Editing a nanobody against a nucleotidyltransferase domain protein

The starting design is a 118-residue nanobody, and its target is a nucleotidyltransferase domain-containing protein from the TACK group of archaea. All the complexes here are computer models, so both structures and binding outcomes are predictions rather than measurements.

Target: MDEATLVDLIKGTLEDWRKFFEDPLKYARLIKQVVCGFDPEARVILFGSAAKGLLKPSSDIDVLVVTSLAEDLHSRVKLRIKVKEALGHVTPIELHVVTPREFQEWYSRFLDVYVEV

Starting nanobody: QVQLVQSGGGLVQAGGSLRLSCAASVRVSSINLIGWYRQAPGKQRELVADITRSGDILYADSGKGRFTISRDNAKNTVYLQMNRLKPEDTAVYYCHAITLRGGVSHAWGQGTQVTVSS

Predicted structure:
Amino acid sequence: MDEATLVDLIKGTLEDWRKFFEDPLKYARLIKQVVCGFDPEARVILFGSAAKGLLKPSSDIDVLVVTSLAEDLHSRVKLRIKVKEALGHVTPIELHVVTPREFQEWYSRFLDVYVEV
Amino acid sequence: QVQLVQSGGGLVQAGGSLRLSCAASVRVSSINLIGWYRQAPGKQRELVADITRSGDILYADSGKGRFTISRDNAKNTVYLQMNRLKPEDTAVYYCHAITLRGGVSHAWGQGTQVTVSS
């Protein structure tokens, strides 16, 4: 693959990612639909640069999934796979899958600005 | 600060229709999520329908198939068309908006009563 072909491939990927930056809440809700198929009590939270209104093309879009299913390693892996199937495997979304206990002990102390969908 | 001014609502017989309007003080295309909630007497406030910035629409089950949300960017207004109304649709309806500019900001309209009589 030559450099011109690699540049074209990168441009195509960045164009594919524009939809995520234009409407991160749409995709947070898609993630919620997916995870609630496994755990109806799951919570999905948009935080980080997206929630602060500081989102740029180089930013990660941080999405937190709070579910008791994350206590089981197999279930955590399965959830991540299902979300990637719905979103695509290469996206700017950084998915954080945690238990309610991990959320209380770690994430709730550090979340300052967020939107729960 | 986004301001939301609602209009529409009122008393209607079962089977009838109403159209609710919500005018925003900013361009509606700059709002990240806008839509409608309702609260019936003795019940918790619940989502009815909303639209994301890119036009993705979500309908709650209670009004699915009977209610239509739409957005008119030129008029800075969001509409909720409610058809085949039932007494169970009786509630105060609230317009709600989320903006992610400079942090998370929530705005609520003043509320409008919808009453569906048999």

Residues are numbered sequentially along each chain, without an antibody numbering scheme. The nanobody sits on the target through its CDR2 and CDR3 loops. In CDR2, Asp50, Thr52, Ser54, Asp56 and Leu58 meet a charged stretch made of the target's Asp23, Lys26 and Arg29. In CDR3, Ile98, Leu100, Gly103 and Val104 lie against a more hydrophobic surface that includes the target's Leu25, Ala51 and Val115. Each new design edits the working design, meaning the best one so far.

1. Valine in place of Ser54, in CDR2, is predicted to be a large step back from the starting design. The serine packs against the target's Asp23 and hydrogen-bonds to it through both side chain and backbone. Valine has no hydroxyl to offer that carboxylate, which may be why the model finds no reliable placement for the binder.

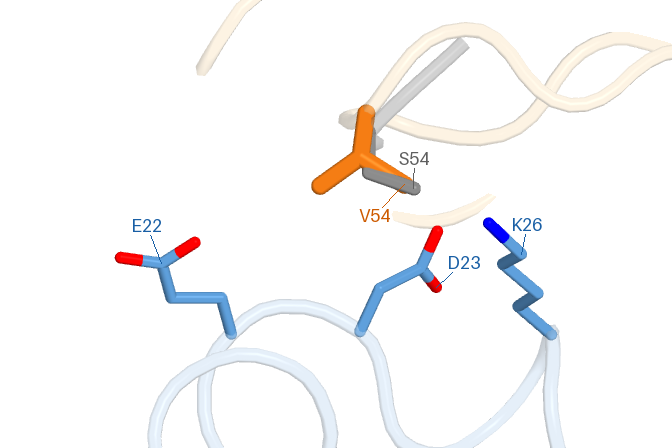
Valine at 54 laid onto the earlier pose near the target's Glu22, Asp23 and Lys26, with the old side chain gray, the new one orange and target residues blue. These views use one predicted model apiece and draw its polar contacts as dashes; the text counts only contacts that most of the models share.

2. With arginine in place of Ser54 and serine in place of Gly102, binding probably deteriorates sharply. Arginine could in principle pair with the target's Asp23, but it is much longer than the serine that sits there. Gly102, in CDR3, only grazes the target's Lys52 and Gly53. The pose is uncertain, and either edit could be responsible.

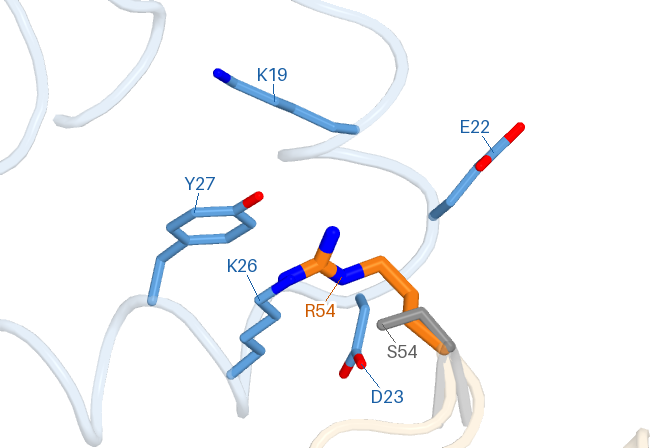
Arginine at 54 overlaid on the earlier pose, near the target's Glu22, Asp23 and Lys26.

3. Give the binder asparagine in place of Asp56, and it is predicted to bind far less readily, with no dependable pose. This CDR2 aspartate rests on the target's Lys26. Asparagine is nearly the same shape but neutral, which suggests that negative charge matters beside the lysine.

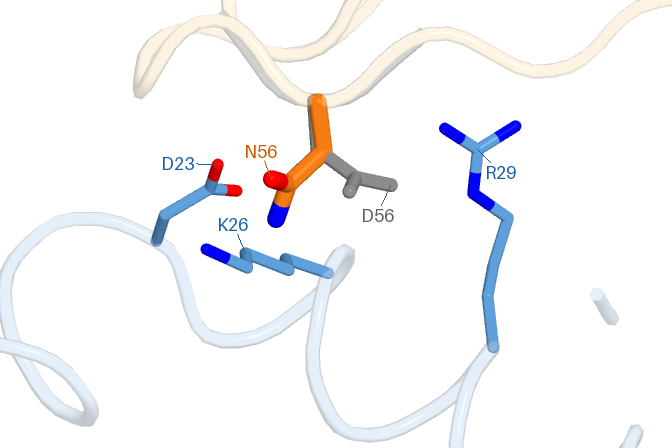
Asparagine at 56 overlaid on the earlier pose, with the target's Asp23, Lys26 and Arg29.

4. Aspartate in place of Leu58, together with arginine in place of Val104, is a large predicted regression. Leu58 lies on the target's Arg29, while Val104 packs against the target's Ala51, Val113, Tyr114 and Val115. Both edits put charge where hydrocarbon did the packing. Any attraction between the new aspartate and Arg29 is not enough to yield a trustworthy pose.

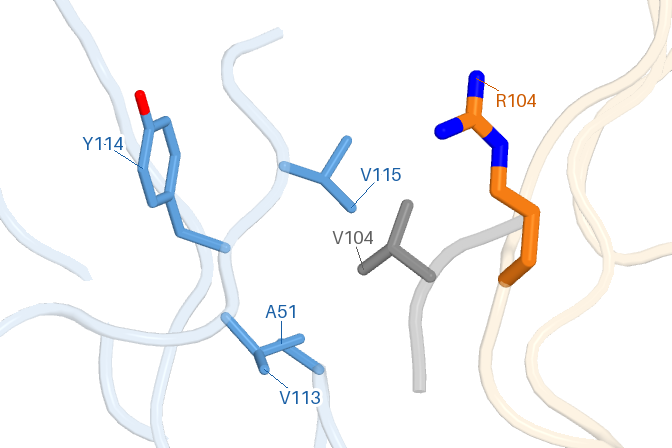
Arginine at 104 overlaid on the earlier pose, with the target's Ala51, Val113, Tyr114 and Val115.

5. For the design with serine in place of Asp50 and methionine in place of Ser54, binding probably weakens a great deal. Serine cannot keep Asp50's salt bridge to the target's Arg29, and methionine lacks the hydroxyl that bonds to the target's Asp23. Either loss could explain why the binder no longer settles into a clear position.

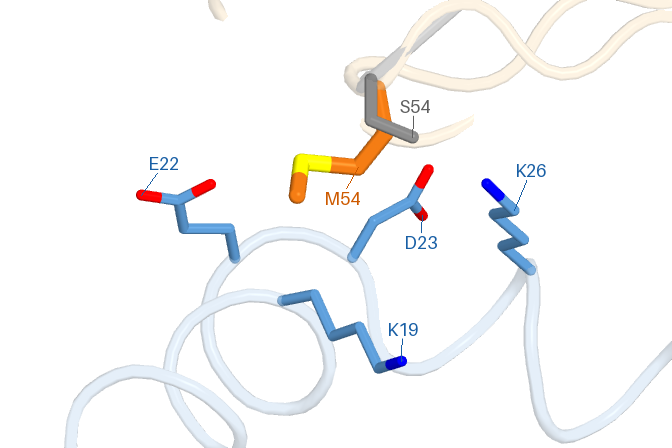
Methionine at 54 overlaid on the earlier pose, near the target's Glu22, Asp23 and Lys26.

6. Carrying tyrosine in place of Asp50, the binder is expected to bind much less readily, and its pose is unresolved. This time the salt bridge to the target's Arg29 is removed by a lone edit. An aromatic ring can stack on arginine, but here it seems a poor substitute for a compact negative charge.

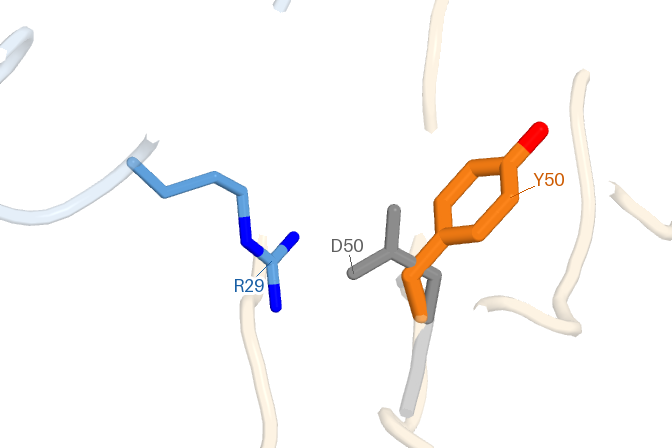
Tyrosine at 50 overlaid on the earlier pose, beside the target's Arg29.

7. Serine in place of Asp56 falls far behind the working design in predicted binding, again without a reliable pose. Serine is shorter than the aspartate that rests on the target's Lys26, and uncharged. Taken with the asparagine result, this suggests that polarity alone is not enough here.

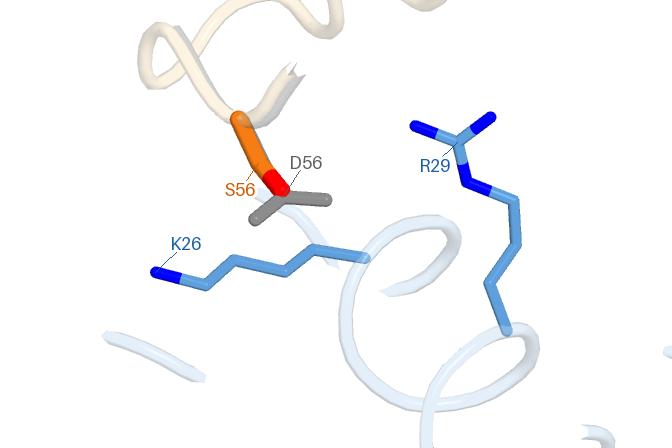
Serine at 56 overlaid on the earlier pose, with the target's Lys26 and Arg29.

8. With glutamine in place of Leu58 and serine in place of Gly103, binding probably deteriorates. Glutamine makes the contact with the target's Arg29 more polar. Gly103 forms a backbone hydrogen bond with the target's Lys52, and adding a side chain may restrict the loop shape that allows it. The uncertain pose leaves both explanations open.

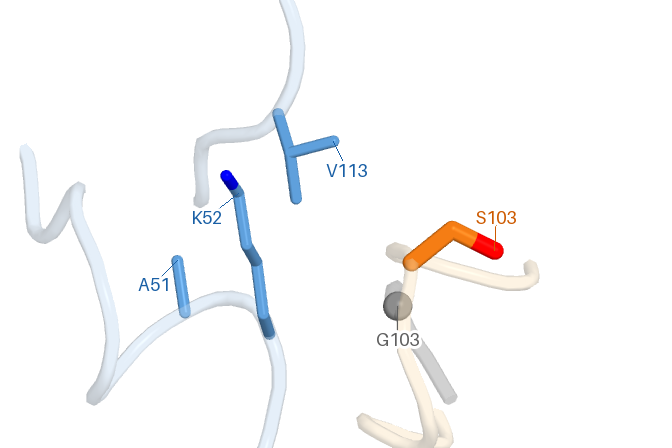
Serine in place of Gly103, with the target's Ala51, Lys52 and Val113.

9. Given tyrosine in place of Ser54 and threonine in place of Gly55, the binder is predicted to bind less readily. Ser54 bonds to the target's Asp23, and Gly55 just brushes it. Tyrosine keeps a hydroxyl but holds it much farther out, and threonine may stiffen the loop. No convincing pose emerges to tell these effects apart.

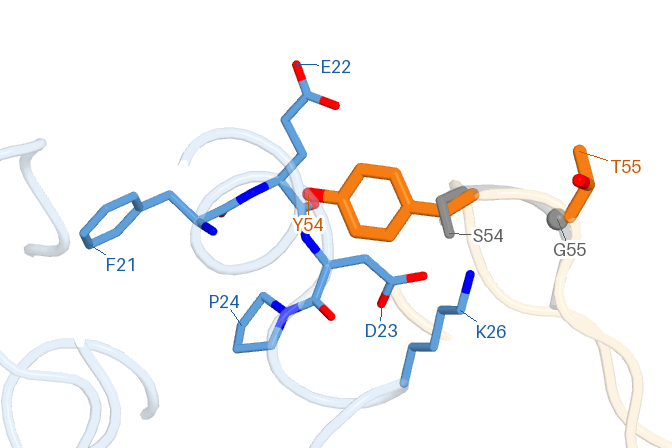
Tyrosine at 54 and threonine at 55 overlaid on the earlier pose, near the target's Glu22, Asp23 and Pro24.

10. Alanine in place of Val104 is a large predicted improvement. It gives up valine's packing on the target's Val113 and Tyr114, keeps Ala51 and Val115, and gains a backbone-to-backbone hydrogen bond with Ala51. Elsewhere in CDR3, Ile98 now reaches the target's Leu25, and Leu100 reaches its Leu46. The smaller side chain seems to let the loop seat more closely. This becomes the working design.

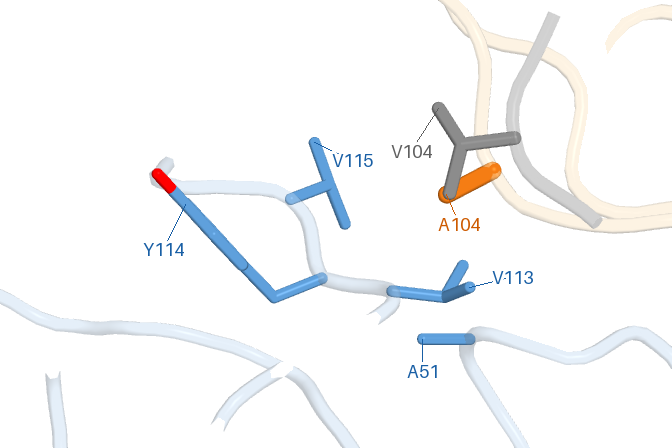
Alanine in place of Val104, with the target's Ala51, Val113, Tyr114 and Val115.

11. For the design with threonine in place of Leu58 and alanine in place of Leu100, binding probably drops steeply from the new working design. Leu58 covers the target's Arg29, while Leu100 packs on the target's Leu25 and Leu46 and makes a backbone bond to its Gly53. Shortening both leucines plausibly strips away useful packing, though with no firm pose the cost cannot be divided between them.

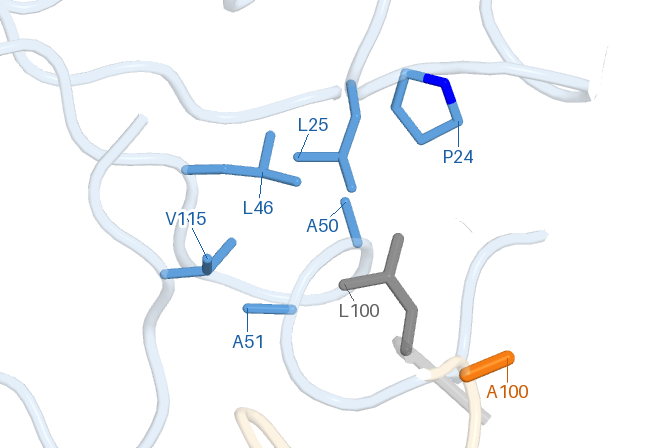
Alanine at 100 overlaid on the earlier pose, near the target's Leu25, Leu46 and Val115.

12. With tyrosine in place of Arg53 and tyrosine in place of His106, the binder is predicted to bind more readily. At 53, in CDR2, old and new side chains alike only skim the target's Glu22 and Asp23. At 106, in CDR3, histidine hardly reaches the target's Val115, whereas tyrosine packs on it and hydrogen-bonds to the backbone of the target's Glu116. The binder's Leu58 also picks up the target's Gln33. The clearer contact change is at 106, but the gain belongs to the pair. Both edits join Ala104 in the working design.

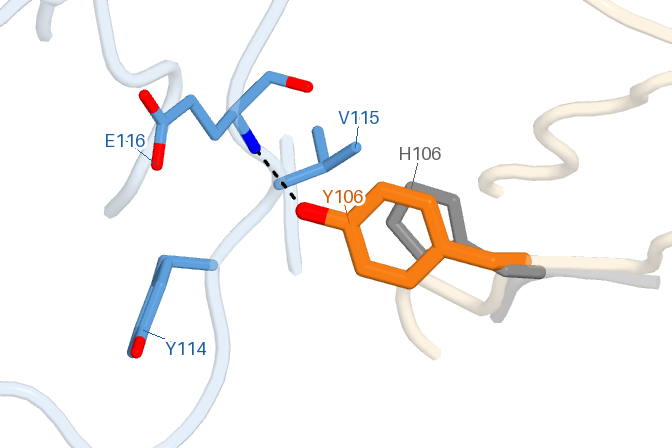
Tyrosine in place of His106, with the target's Tyr114, Val115 and Glu116.

13. Arginine in place of Ser54, now with phenylalanine in place of Ile98, is a large predicted setback with no credible pose. Arginine again displaces the serine bonded to the target's Asp23. Ile98 packs against the target's Leu25 and Val115, where a rigid ring might fit poorly, but phenylalanine cannot be judged apart from its partner edit.

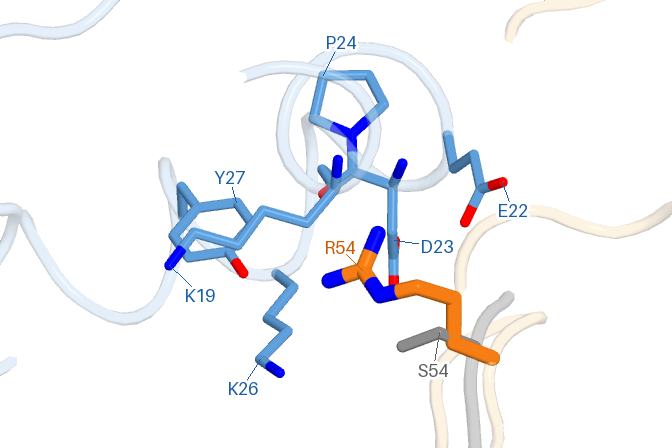
Arginine at 54 overlaid on the earlier pose, near the target's Asp23, Lys26 and Tyr27.

14. With histidine in place of Tyr53, binding probably weakens. Both rings make only glancing contact with the target's Glu22 and Asp23, so the contacts do not explain the difference. The working design keeps its tyrosine.

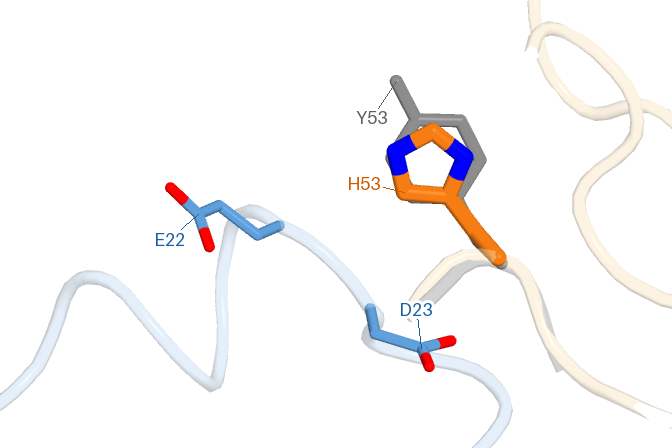
Histidine in place of Tyr53, with the target's Glu22 and Asp23.

15. Put asparagine in place of Thr52, and the binder is expected to bind far less readily, with its placement left in doubt. This CDR2 threonine hydrogen-bonds to the target's Asp23 and packs on its Lys26. Asparagine can also donate a hydrogen bond, but its longer, flatter side chain may not manage both jobs.

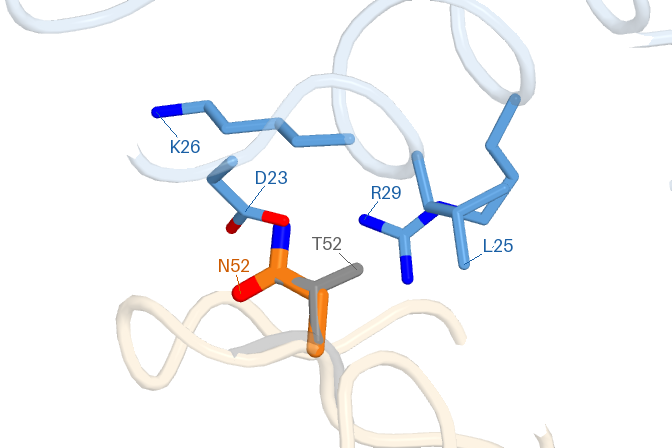
Asparagine at 52 overlaid on the earlier pose, with the target's Asp23, Leu25, Lys26 and Arg29.

16. Asparagine in place of Ser54 is a large predicted regression from the working design. Here the binder keeps a clear pose, and the asparagine retains the packing and the backbone hydrogen bond with the target's Asp23. The side-chain hydrogen bond disappears, which points to serine's short hydroxyl as the feature that matters.

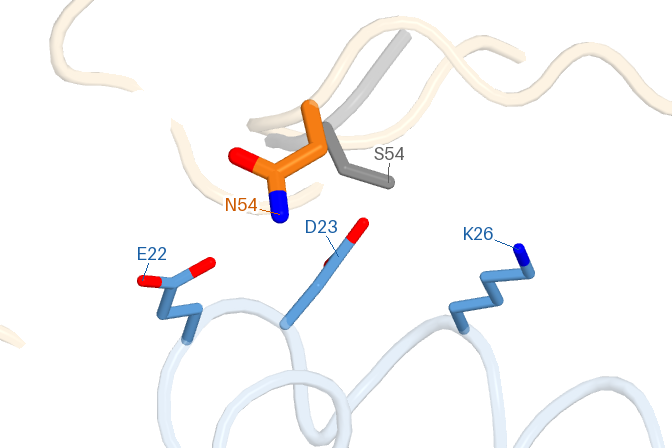
Asparagine in place of Ser54, with the target's Glu22, Asp23 and Lys26.

17. For the design with glutamate in place of Ser54 and phenylalanine in place of Gly103, binding probably deteriorates badly. Glutamate brings a negative charge up to the target's Asp23, where serine donated a hydrogen bond. Gly103 by now only skirts the target's Ala51, Lys52, Gly53 and Val113, but a ring could crowd them. The pose is too uncertain to single out either cause.

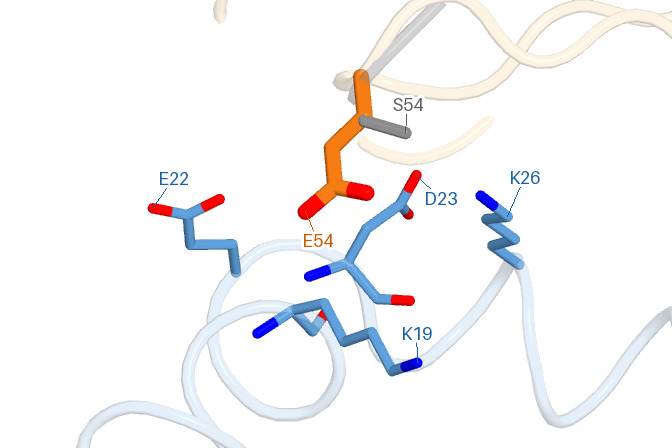
Glutamate at 54 overlaid on the earlier pose, near the target's Glu22, Asp23 and Lys26.

The best design overall is design 12, which carries Tyr53, Ala104 and Tyr106. Its modeled interface is a confident one, and it is predicted to bind far better than the starting nanobody.

Final nanobody: QVQLVQSGGGLVQAGGSLRLSCAASVRVSSINLIGWYRQAPGKQRELVADITYSGDILYADSGKGRFTISRDNAKNTVYLQMNRLKPEDTAVYYCHAITLRGGASYAWGQGTQVTVSS

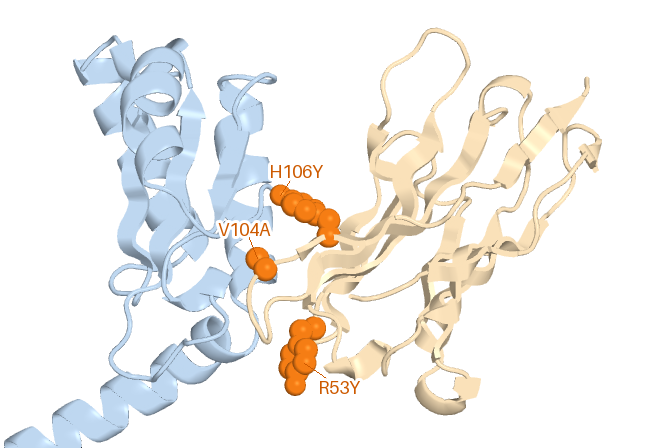
The final complex, with the target pale blue, the binder pale orange and the side chains that differ from the start as orange spheres.

So what does this target want? In CDR2, the predictions favor short hydroxyl side chains, Thr52 and Ser54, facing the target's Asp23. They also favor negative charge at 50 and 56: in the final model, Asp50 forms a salt bridge with the target's Arg29, and Asp56 with both Lys26 and Arg29. Leu58 adds packing on the target's Arg29 and Gln33, though it is only ever edited alongside another position.

In CDR3, the predictions favor hydrophobic side chains of suitable size. Ile98 and Leu100, joined by Leu33 from CDR1, cover the target's Leu25 and nearby surface. A small alanine at 104 goes with a backbone bond to the target's Ala51. Tyrosine at 106, introduced together with Tyr53, reaches the target's Val115 and Glu116.

The edits to avoid, going by these models, are those that neutralize either aspartate or replace Thr52 or Ser54, even with something as mild as asparagine. Shortening the interface leucines or giving Gly103 a side chain also looks risky, although that evidence comes only from paired edits.